Mutational analysis of a nanobody designed against a 23S rRNA methyltransferase

The target was a 23S rRNA methyltransferase from Bdellovibrionales.

Target sequence: MIEISSKTNDHFRRWSDLSSARGIKKHSEFILMGEKLIEEFLENPNFRIKGEIVHEDLKSVTMTAPKLKGQRIPVFKLPKALFNEIDVVGTHYNLLVLEPKEIAPLTTAKAEGLEVISPLGDPSNLGALARSSLAFGASKMILTEESCSPYHPKAIKASAGALLKLPLFKIGKFADFVSNNDQIYALDMKGESVANFKWPKNVRIALGEEGPGFSGIKNLQRLSVATQSVESLNATVAGSIALYSYSCQHR

Starting nanobody sequence (numbered sequentially, not by an antibody scheme): EVQLVESGGGLVKPGGSLRLSCAASGFTSRPIAMAWFRQAPGKEREFVSAIFLNGFTLYADSVKGRFTISRDNAKNSLYLQMNSLRAEDTAVYYCAALTLTPGGRFQFYWGQGTLVTVSS

A model of the two together, with the target as the first chain:
Amino acid sequence: MIEISSKTNDHFRRWSDLSSARGIKKHSEFILMGEKLIEEFLENPNFRIKGEIVHEDLKSVTMTAPKLKGQRIPVFKLPKALFNEIDVVGTHYNLLVLEPKEIAPLTTAKAEGLEVISPLGDPSNLGALARSSLAFGASKMILTEESCSPYHPKAIKASAGALLKLPLFKIGKFADFVSNNDQIYALDMKGESVANFKWPKNVRIALGEEGPGFSGIKNLQRLSVATQSVESLNATVAGSIALYSYSCQHR
Amino acid sequence: EVQLVESGGGLVKPGGSLRLSCAASGFTSRPIAMAWFRQAPGKEREFVSAIFLNGFTLYADSVKGRFTISRDNAKNSLYLQMNSLRAEDTAVYYCAALTLTPGGRFQFYWGQGTLVTVSS
Repeated sequence: MIEISSKTNDHFRRWSDLSSARGIKKHSEFILMGEKLIEEFLENPNFRIKGEIVHEDLKSVTMTAPKLKGQRIPVFKLPKALFNEIDVVGTHYNLLVLEPKEIAPLTTAKAEGLEVISPLGDPSNLGALARSSLAFGASKMILTEESCSPYHPKAIKASAGALLKLPLFKIGKFADFVSNNDQIYALDMKGESVANFKWPKNVRIALGEEGPGFSGIKNLQRLSVATQSVESLNATVAGSIALYSYSCQHR
Repeated sequence: EVQLVESGGGLVKPGGSLRLSCAASGFTSRPIAMAWFRQAPGKEREFVSAIFLNGFTLYADSVKGRFTISRDNAKNSLYLQMNSLRAEDTAVYYCAALTLTPGGRFQFYWGQGTLVTVSS
């Protein structure tokens, strides 16, 4: 067990930087936070584990030792104050330091199943969309330059771990991709009603943030979830209804 | 005829709990999703929580971790357990059901609402 007592320690400095896309990319590390997420992850690890972070008040000394026999996973002990600076989700549980996977460029011209494009800068929105996408049978999630890091700790938490399970691919700016691709639907406040829409089996749908959404992007094929009693649905709710509609048609 | 009847509203102090119920009847097919919305005085109706037929749940950020939605498919009932209530949770709470008609149309049905007041 390695004890760290100073903010000037190189490990602490790296981990303090992992709440940004820049930091995650620079250090090739991210932190998994949450008891249930860590327990689920350790049952079938699909990312390289670089370390475990604990502090003196935690219930369990380590989670990795009993589950990963024969592997030498560094365990780091922090004072509670320093630990709380790293635990940006506020889980008050052991943390895992993982190595992110390289996100491959999207190379397929046509969709394969339900592909969800997520130009979402807010981590909570990205995570919520990923959770819905996995639950309703998306084959992959496509990230854009506008997207926050899928390894942002708040995004992973909001996704209930879906961001660690969905196949992830990347493209450049969303507007540029739309200009060069003719089979993209977008969920917007105005457009063809999802209720009347016959989903192609192989489809790309973009789900944006509330408010302006995809305003200013031309040549999108727009879909909407219309209601009579509310001005607009929350984007996560509308997105989930649209994705569920696909899943009902293509089980 | 489709009916959604809410119950369980009332007056509660901040930090308290309430459990809302919604009895659903008259549906020819099971709703694909059921939900709670709320409307505070002078405000637009806003989403609170939803549960889909496959068990998938959604929560507004403002209630996540404090409210729990559940449904009993056998009784066709919807529930909302509300814990750690705050003054800003004061609103009329509406039960909603979403169906998909044989012609492929979404149709929302709404209850009449039940008042929740959180006040010291």

All structures and changes in binding described here were predicted by computation, and none was measured.

The first candidate, L58M+F108L, was predicted to bind more tightly than the starting nanobody. In the binder's CDR2 loop, L58 had rested on target V237 alone, whereas M58 also reached T236 and S240 in the same helix. In CDR3, F108 had lain against target T227, and the smaller L108 made no persistent contact. Elsewhere, binder N54 came to rest on target Y244, and framework D61 gained a hydrogen bond to target S124. The longer, more flexible methionine may have followed the helix surface better, although the two mutations were not tested separately. This candidate became the baseline.

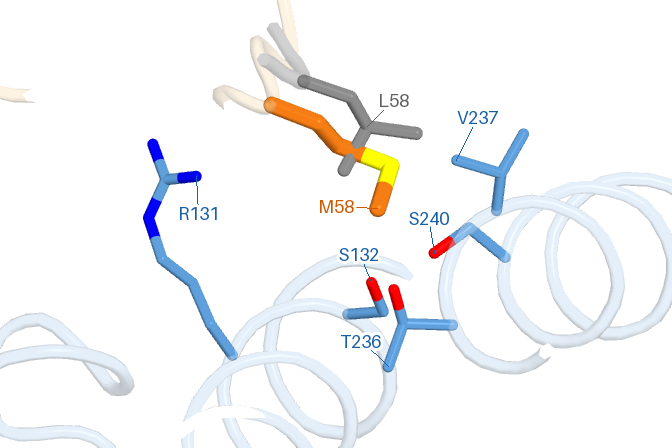
L58M beside target T236, V237 and S240, with the old side chain in gray, the new one in orange and target residues in blue. These views use one predicted model apiece and draw its polar contacts as dashes; the text counts only contacts that most of the models share.

With N54S+R105E, predicted affinity fell sharply. Shortening CDR2 residue 54 to serine left only a glancing contact with target Y244. In CDR3, R105 had just brushed target A195, and E105 was similarly peripheral near A195, N196 and Q228. Binder L108 picked up a contact with target V230. The weakened tyrosine contact, the charge reversal or both could have caused the loss, and neither mutation was kept.

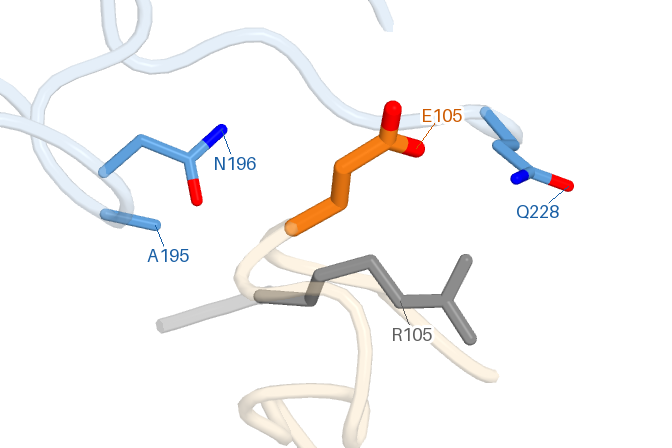
R105E with target A195, N196 and Q228.

Computed binding went down for G104L+R105W, both in CDR3. Like the glycine it replaced, L104 only grazed target A195 and N196, while W105 settled against target S193 and A226. The added contact did not explain the decline. One possibility was that the loop relied on backbone flexibility that glycine allows and leucine restricts. The baseline was retained.

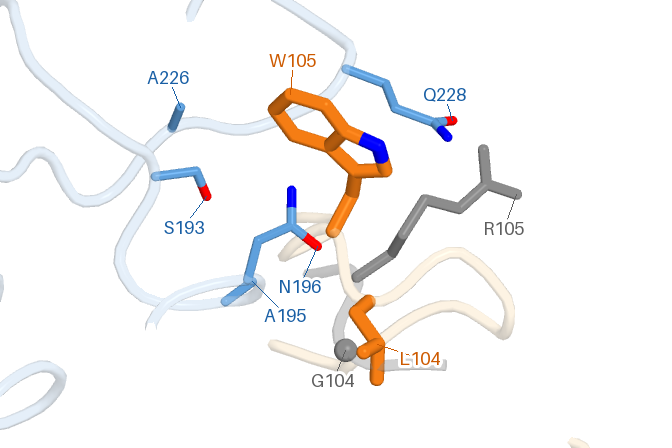
G104L+R105W with target S193, A195, N196, A226 and Q228.

The CDR2 candidate N54L+T57D was predicted to bind much more weakly than the baseline. L54 lay against target F136 instead of Y244. D57 preserved the backbone hydrogen bond that T57 had made to target R131 and added a salt bridge to the same residue. A salt bridge does not always repay the cost of stripping water from its charges, and here it may also have been outweighed by the move away from Y244. The pair was discarded.

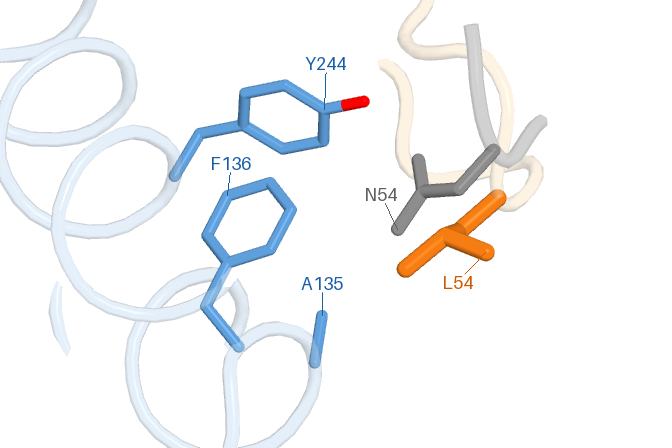
N54L with target A135, F136 and Y244.

T57A+M58L lowered predicted affinity and was not carried forward. A57 still formed the hydrogen bond to target R131, as expected for an interaction made by the main chain. The restored L58 touched only target T236, giving up V237 and S240, and binder N54 lost its contact with target Y244. This was consistent with methionine being the better fit at position 58, though removal of the threonine side chain could also have contributed.

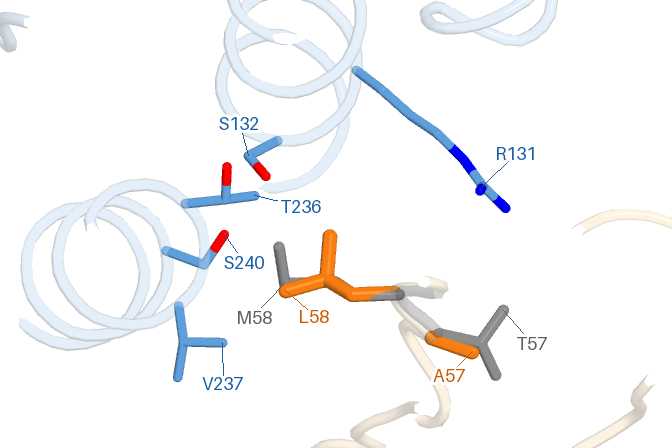
T57A+M58L with target R131, S132, T236, V237 and S240.

The single mutation N54F caused a large fall in computed binding. Asparagine had rested on target Y244, but the phenylalanine variant could not be placed reliably on the target, so its contacts were unknown. A bulky ring may have been hard to accommodate beside the target's own aromatic side chains. The baseline kept N54.

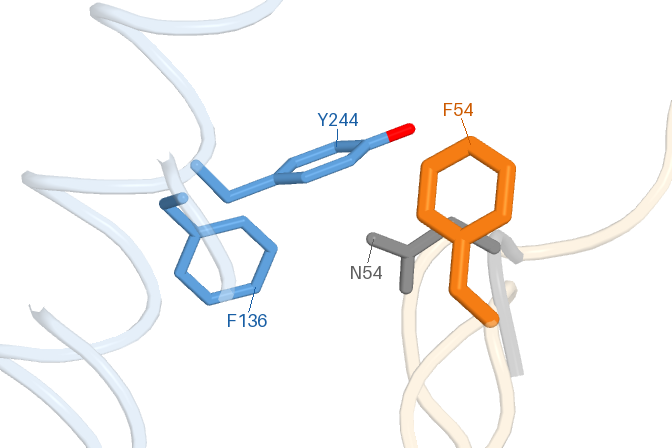
N54F with target F136 and Y244.

For F56L+T57V, predicted affinity dropped steeply, and the baseline stood. Binder F56 had spread across a helical patch formed by target R131, S132, A135 and F136, next to the backbone hydrogen bond from T57. No dependable model of the new complex emerged. Loss of the broad aromatic face was a plausible cause, but its effect could not be separated from that of T57V.

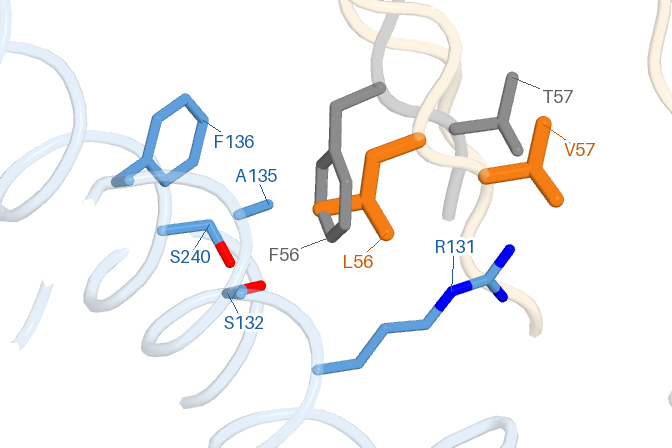
F56L+T57V with target R131, S132, A135 and F136.

L108E was predicted to weaken binding greatly and was rejected. L108 had no stable target contact in the baseline, and the variant's binding orientation was uncertain, so contacts offered no explanation. Both phenylalanine and leucine had been accommodated here, suggesting that this part of CDR3 needed a nonpolar side chain, perhaps to support the loop's shape.

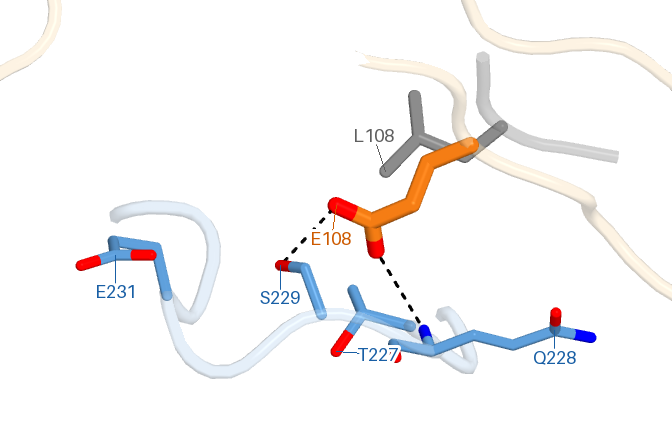
L108E with target T227, Q228, S229 and E231.

Computed binding declined with N54I. As leucine had done, isoleucine contacted target F136 in place of Y244. Contacts were also lost in CDR3, between binder L100 and target A195 and between binder F106 and target V225. Every candidate that replaced N54 had fared worse, which suggested that a polar side chain of asparagine's size suited the site beside Y244, and it was again retained.

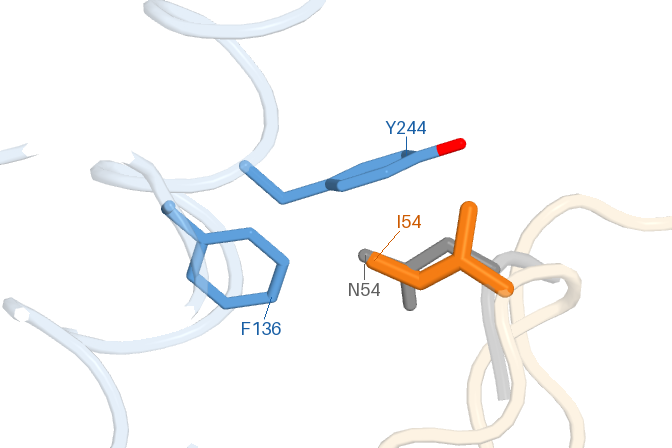
N54I with target F136 and Y244.

A33L, in CDR1, raised predicted affinity by a large margin. Alanine had made no lasting contact with the target, whereas leucine reached I241, a helix residue already engaged by binder F52, L98 and F106. Binder L108 also gained a contact with target S229. The larger aliphatic side chain probably filled a gap in the nonpolar cluster around I241, shielding more of it from water. The baseline became A33L+L58M+F108L.

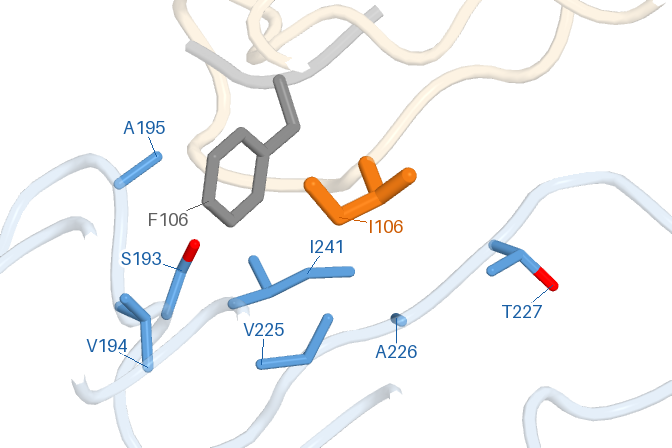
A33L with target V237 and I241.

On that background, the CDR3 candidate L100V was predicted to bind more tightly. Leucine and valine both sat against target A195, so the contacts did not account for the gain. The shorter, branched valine may have held the same contact with less strain or less loss of side-chain freedom. L100V was added to the baseline.

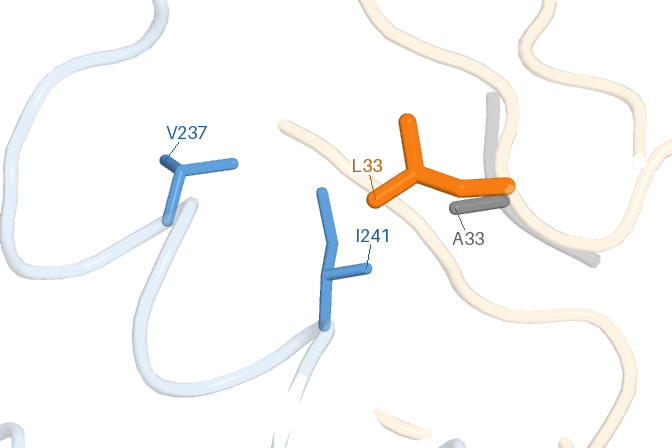
L100V with target A195.

F52L left computed binding essentially unchanged. In CDR2, F52 had contacted target F136, S240, I241 and Y244, and leucine kept only the aromatic partners, F136 and Y244. Binder M58 also lost target T236, and binder L98 lost target I241. That the thinner set of contacts carried no clear cost suggested that a nonpolar side chain against F136 and Y244 was sufficient here. With no advantage to the change, F52 stayed.

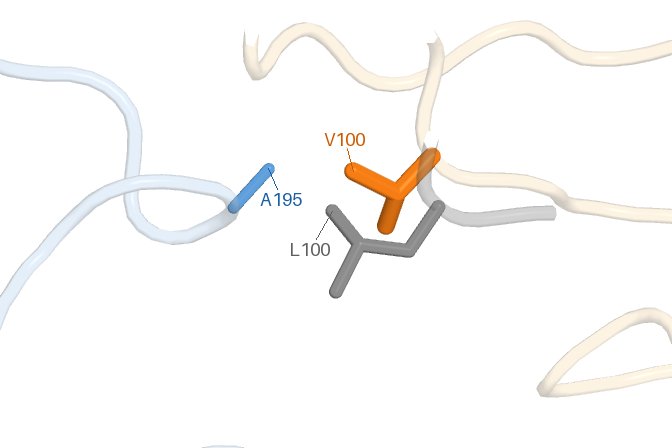
F52L with target F136, S240, I241 and Y244.

Predicted affinity fell far below the baseline with L98P. This CDR3 leucine had pressed against target I241, and proline made no consistent contact. Binder I32 gained a contact with I241, which evidently did not compensate. Because the L98 contact had also disappeared in F52L without a clear penalty, the damage may have come mainly from proline itself, which constrains the backbone and lacks an amide hydrogen. The mutation was dropped.

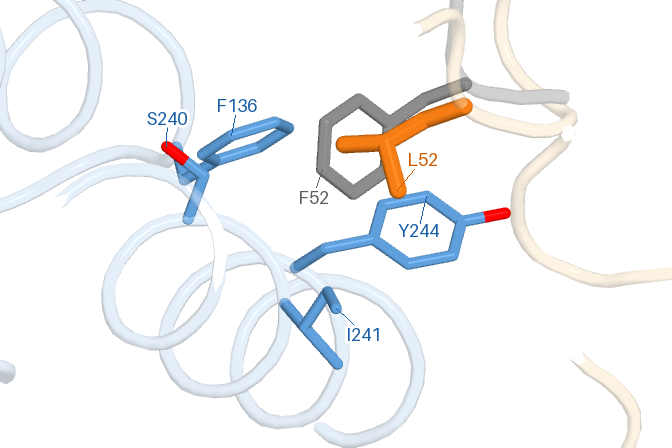
L98P with target T227 and I241.

F52L+F106E was predicted to bind far more weakly and was not adopted. L52 again kept target F136 and Y244, and binder M58 again lost target T236. In CDR3, F106 had occupied a nonpolar site made of target V194, A195, V225 and I241. Glutamate stayed against A195 alone, while forming hydrogen bonds to that residue's backbone and to target S193. Other contacts appeared as well: binder F47 with target N234, binder L108 with target L233, and a backbone hydrogen bond from binder G104 to target N196. Since F52L alone had been about neutral, F106E was the likely cause, with the new polar interactions apparently unable to replace an aromatic ring in a hydrophobic site.

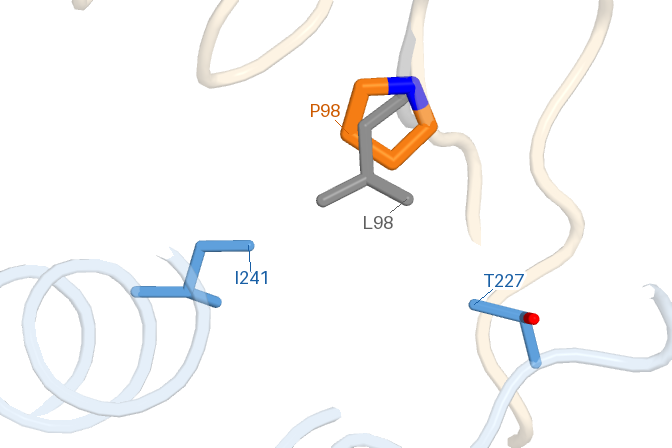
F106E with target S193, V194, A195 and V225.

With R105V, predicted affinity held about level. Arginine had only skimmed target S193 and A195, and valine remained marginally in touch with A195, while framework W110 gained a contact with target E231. The positive charge at position 105 therefore seemed dispensable. The earlier losses involving this position more likely arose from the partner mutations, or from glutamate and tryptophan specifically, than from removal of arginine. The baseline kept R105.

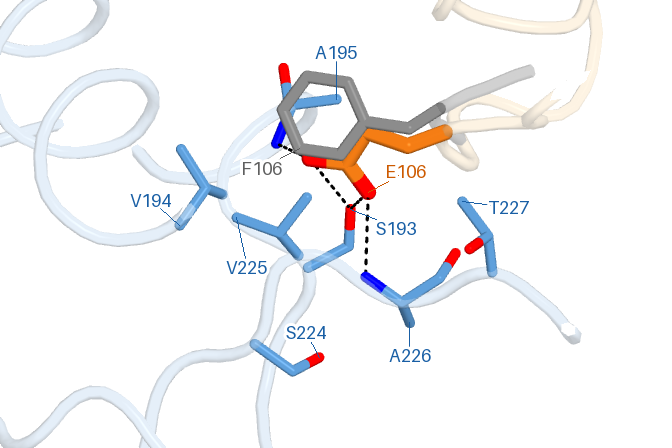
R105V with target S193 and A195.

The best design overall was A33L+L58M+L100V+F108L, which was predicted to bind far more tightly than the starting nanobody.

Final sequence: EVQLVESGGGLVKPGGSLRLSCAASGFTSRPILMAWFRQAPGKEREFVSAIFLNGFTMYADSVKGRFTISRDNAKNSLYLQMNSLRAEDTAVYYCAALTVTPGGRFQLYWGQGTLVTVSS

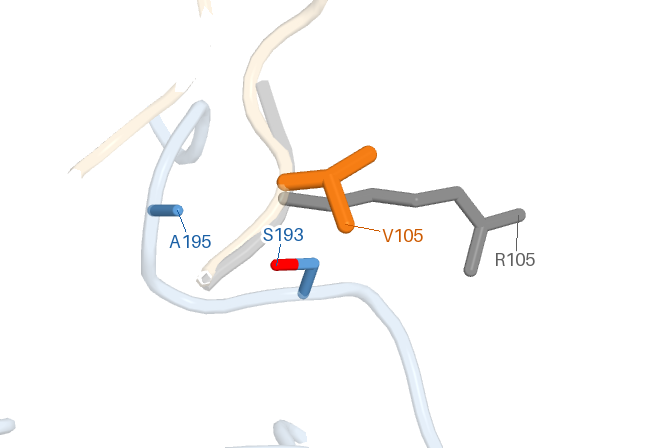
R105V with target S193 and A195.



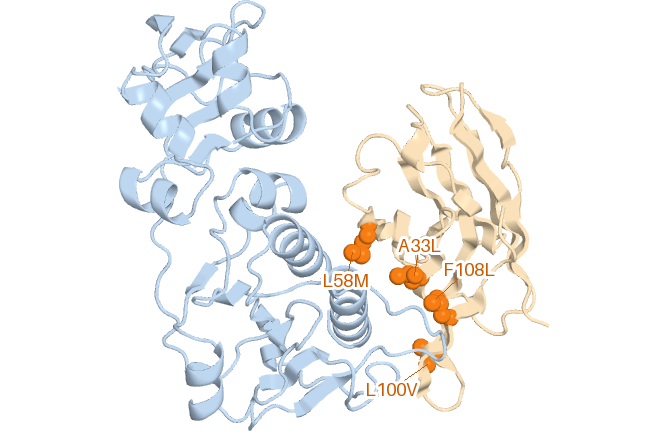
The final complex, with the target in pale blue, the nanobody in pale orange and the side chains that differ from the start as orange spheres.

Taken together, the predictions favored a binder that covered the target's helical surface from T236 to Y244 with mostly nonpolar side chains. Target I241 was central, surrounded by binder L33, F52, L98 and F106, and leucine at position 33 was much preferred to alanine. Phenylalanine at 106 linked that cluster to target V194, A195 and V225, while binder M58 and F47 covered target V237. In CDR2, the favored arrangement had phenylalanine or leucine at 52, asparagine at 54 against target Y244, phenylalanine at 56 across the patch from target R131 to F136, and a backbone hydrogen bond from 57 to R131. Valine was preferred to leucine at binder position 100, and position 105 accepted arginine or valine. Polar contacts completed the final model: a salt bridge from binder R45 to target E231, and hydrogen bonds from binder D61, the G104 backbone and Q107 to target S124, S193 and Q228, respectively.

The predictions disfavored glutamate at binder positions 106 and 108, proline at 98 and large hydrophobic residues at 54. Replacing binder F56 or G104 also accompanied losses, though only in paired mutations. Candidates that gained a salt bridge or hydrogen bonds while giving up established packing were predicted to bind more weakly, so the favored approach was to complete the nonpolar surface around target I241 while preserving the contacts around it.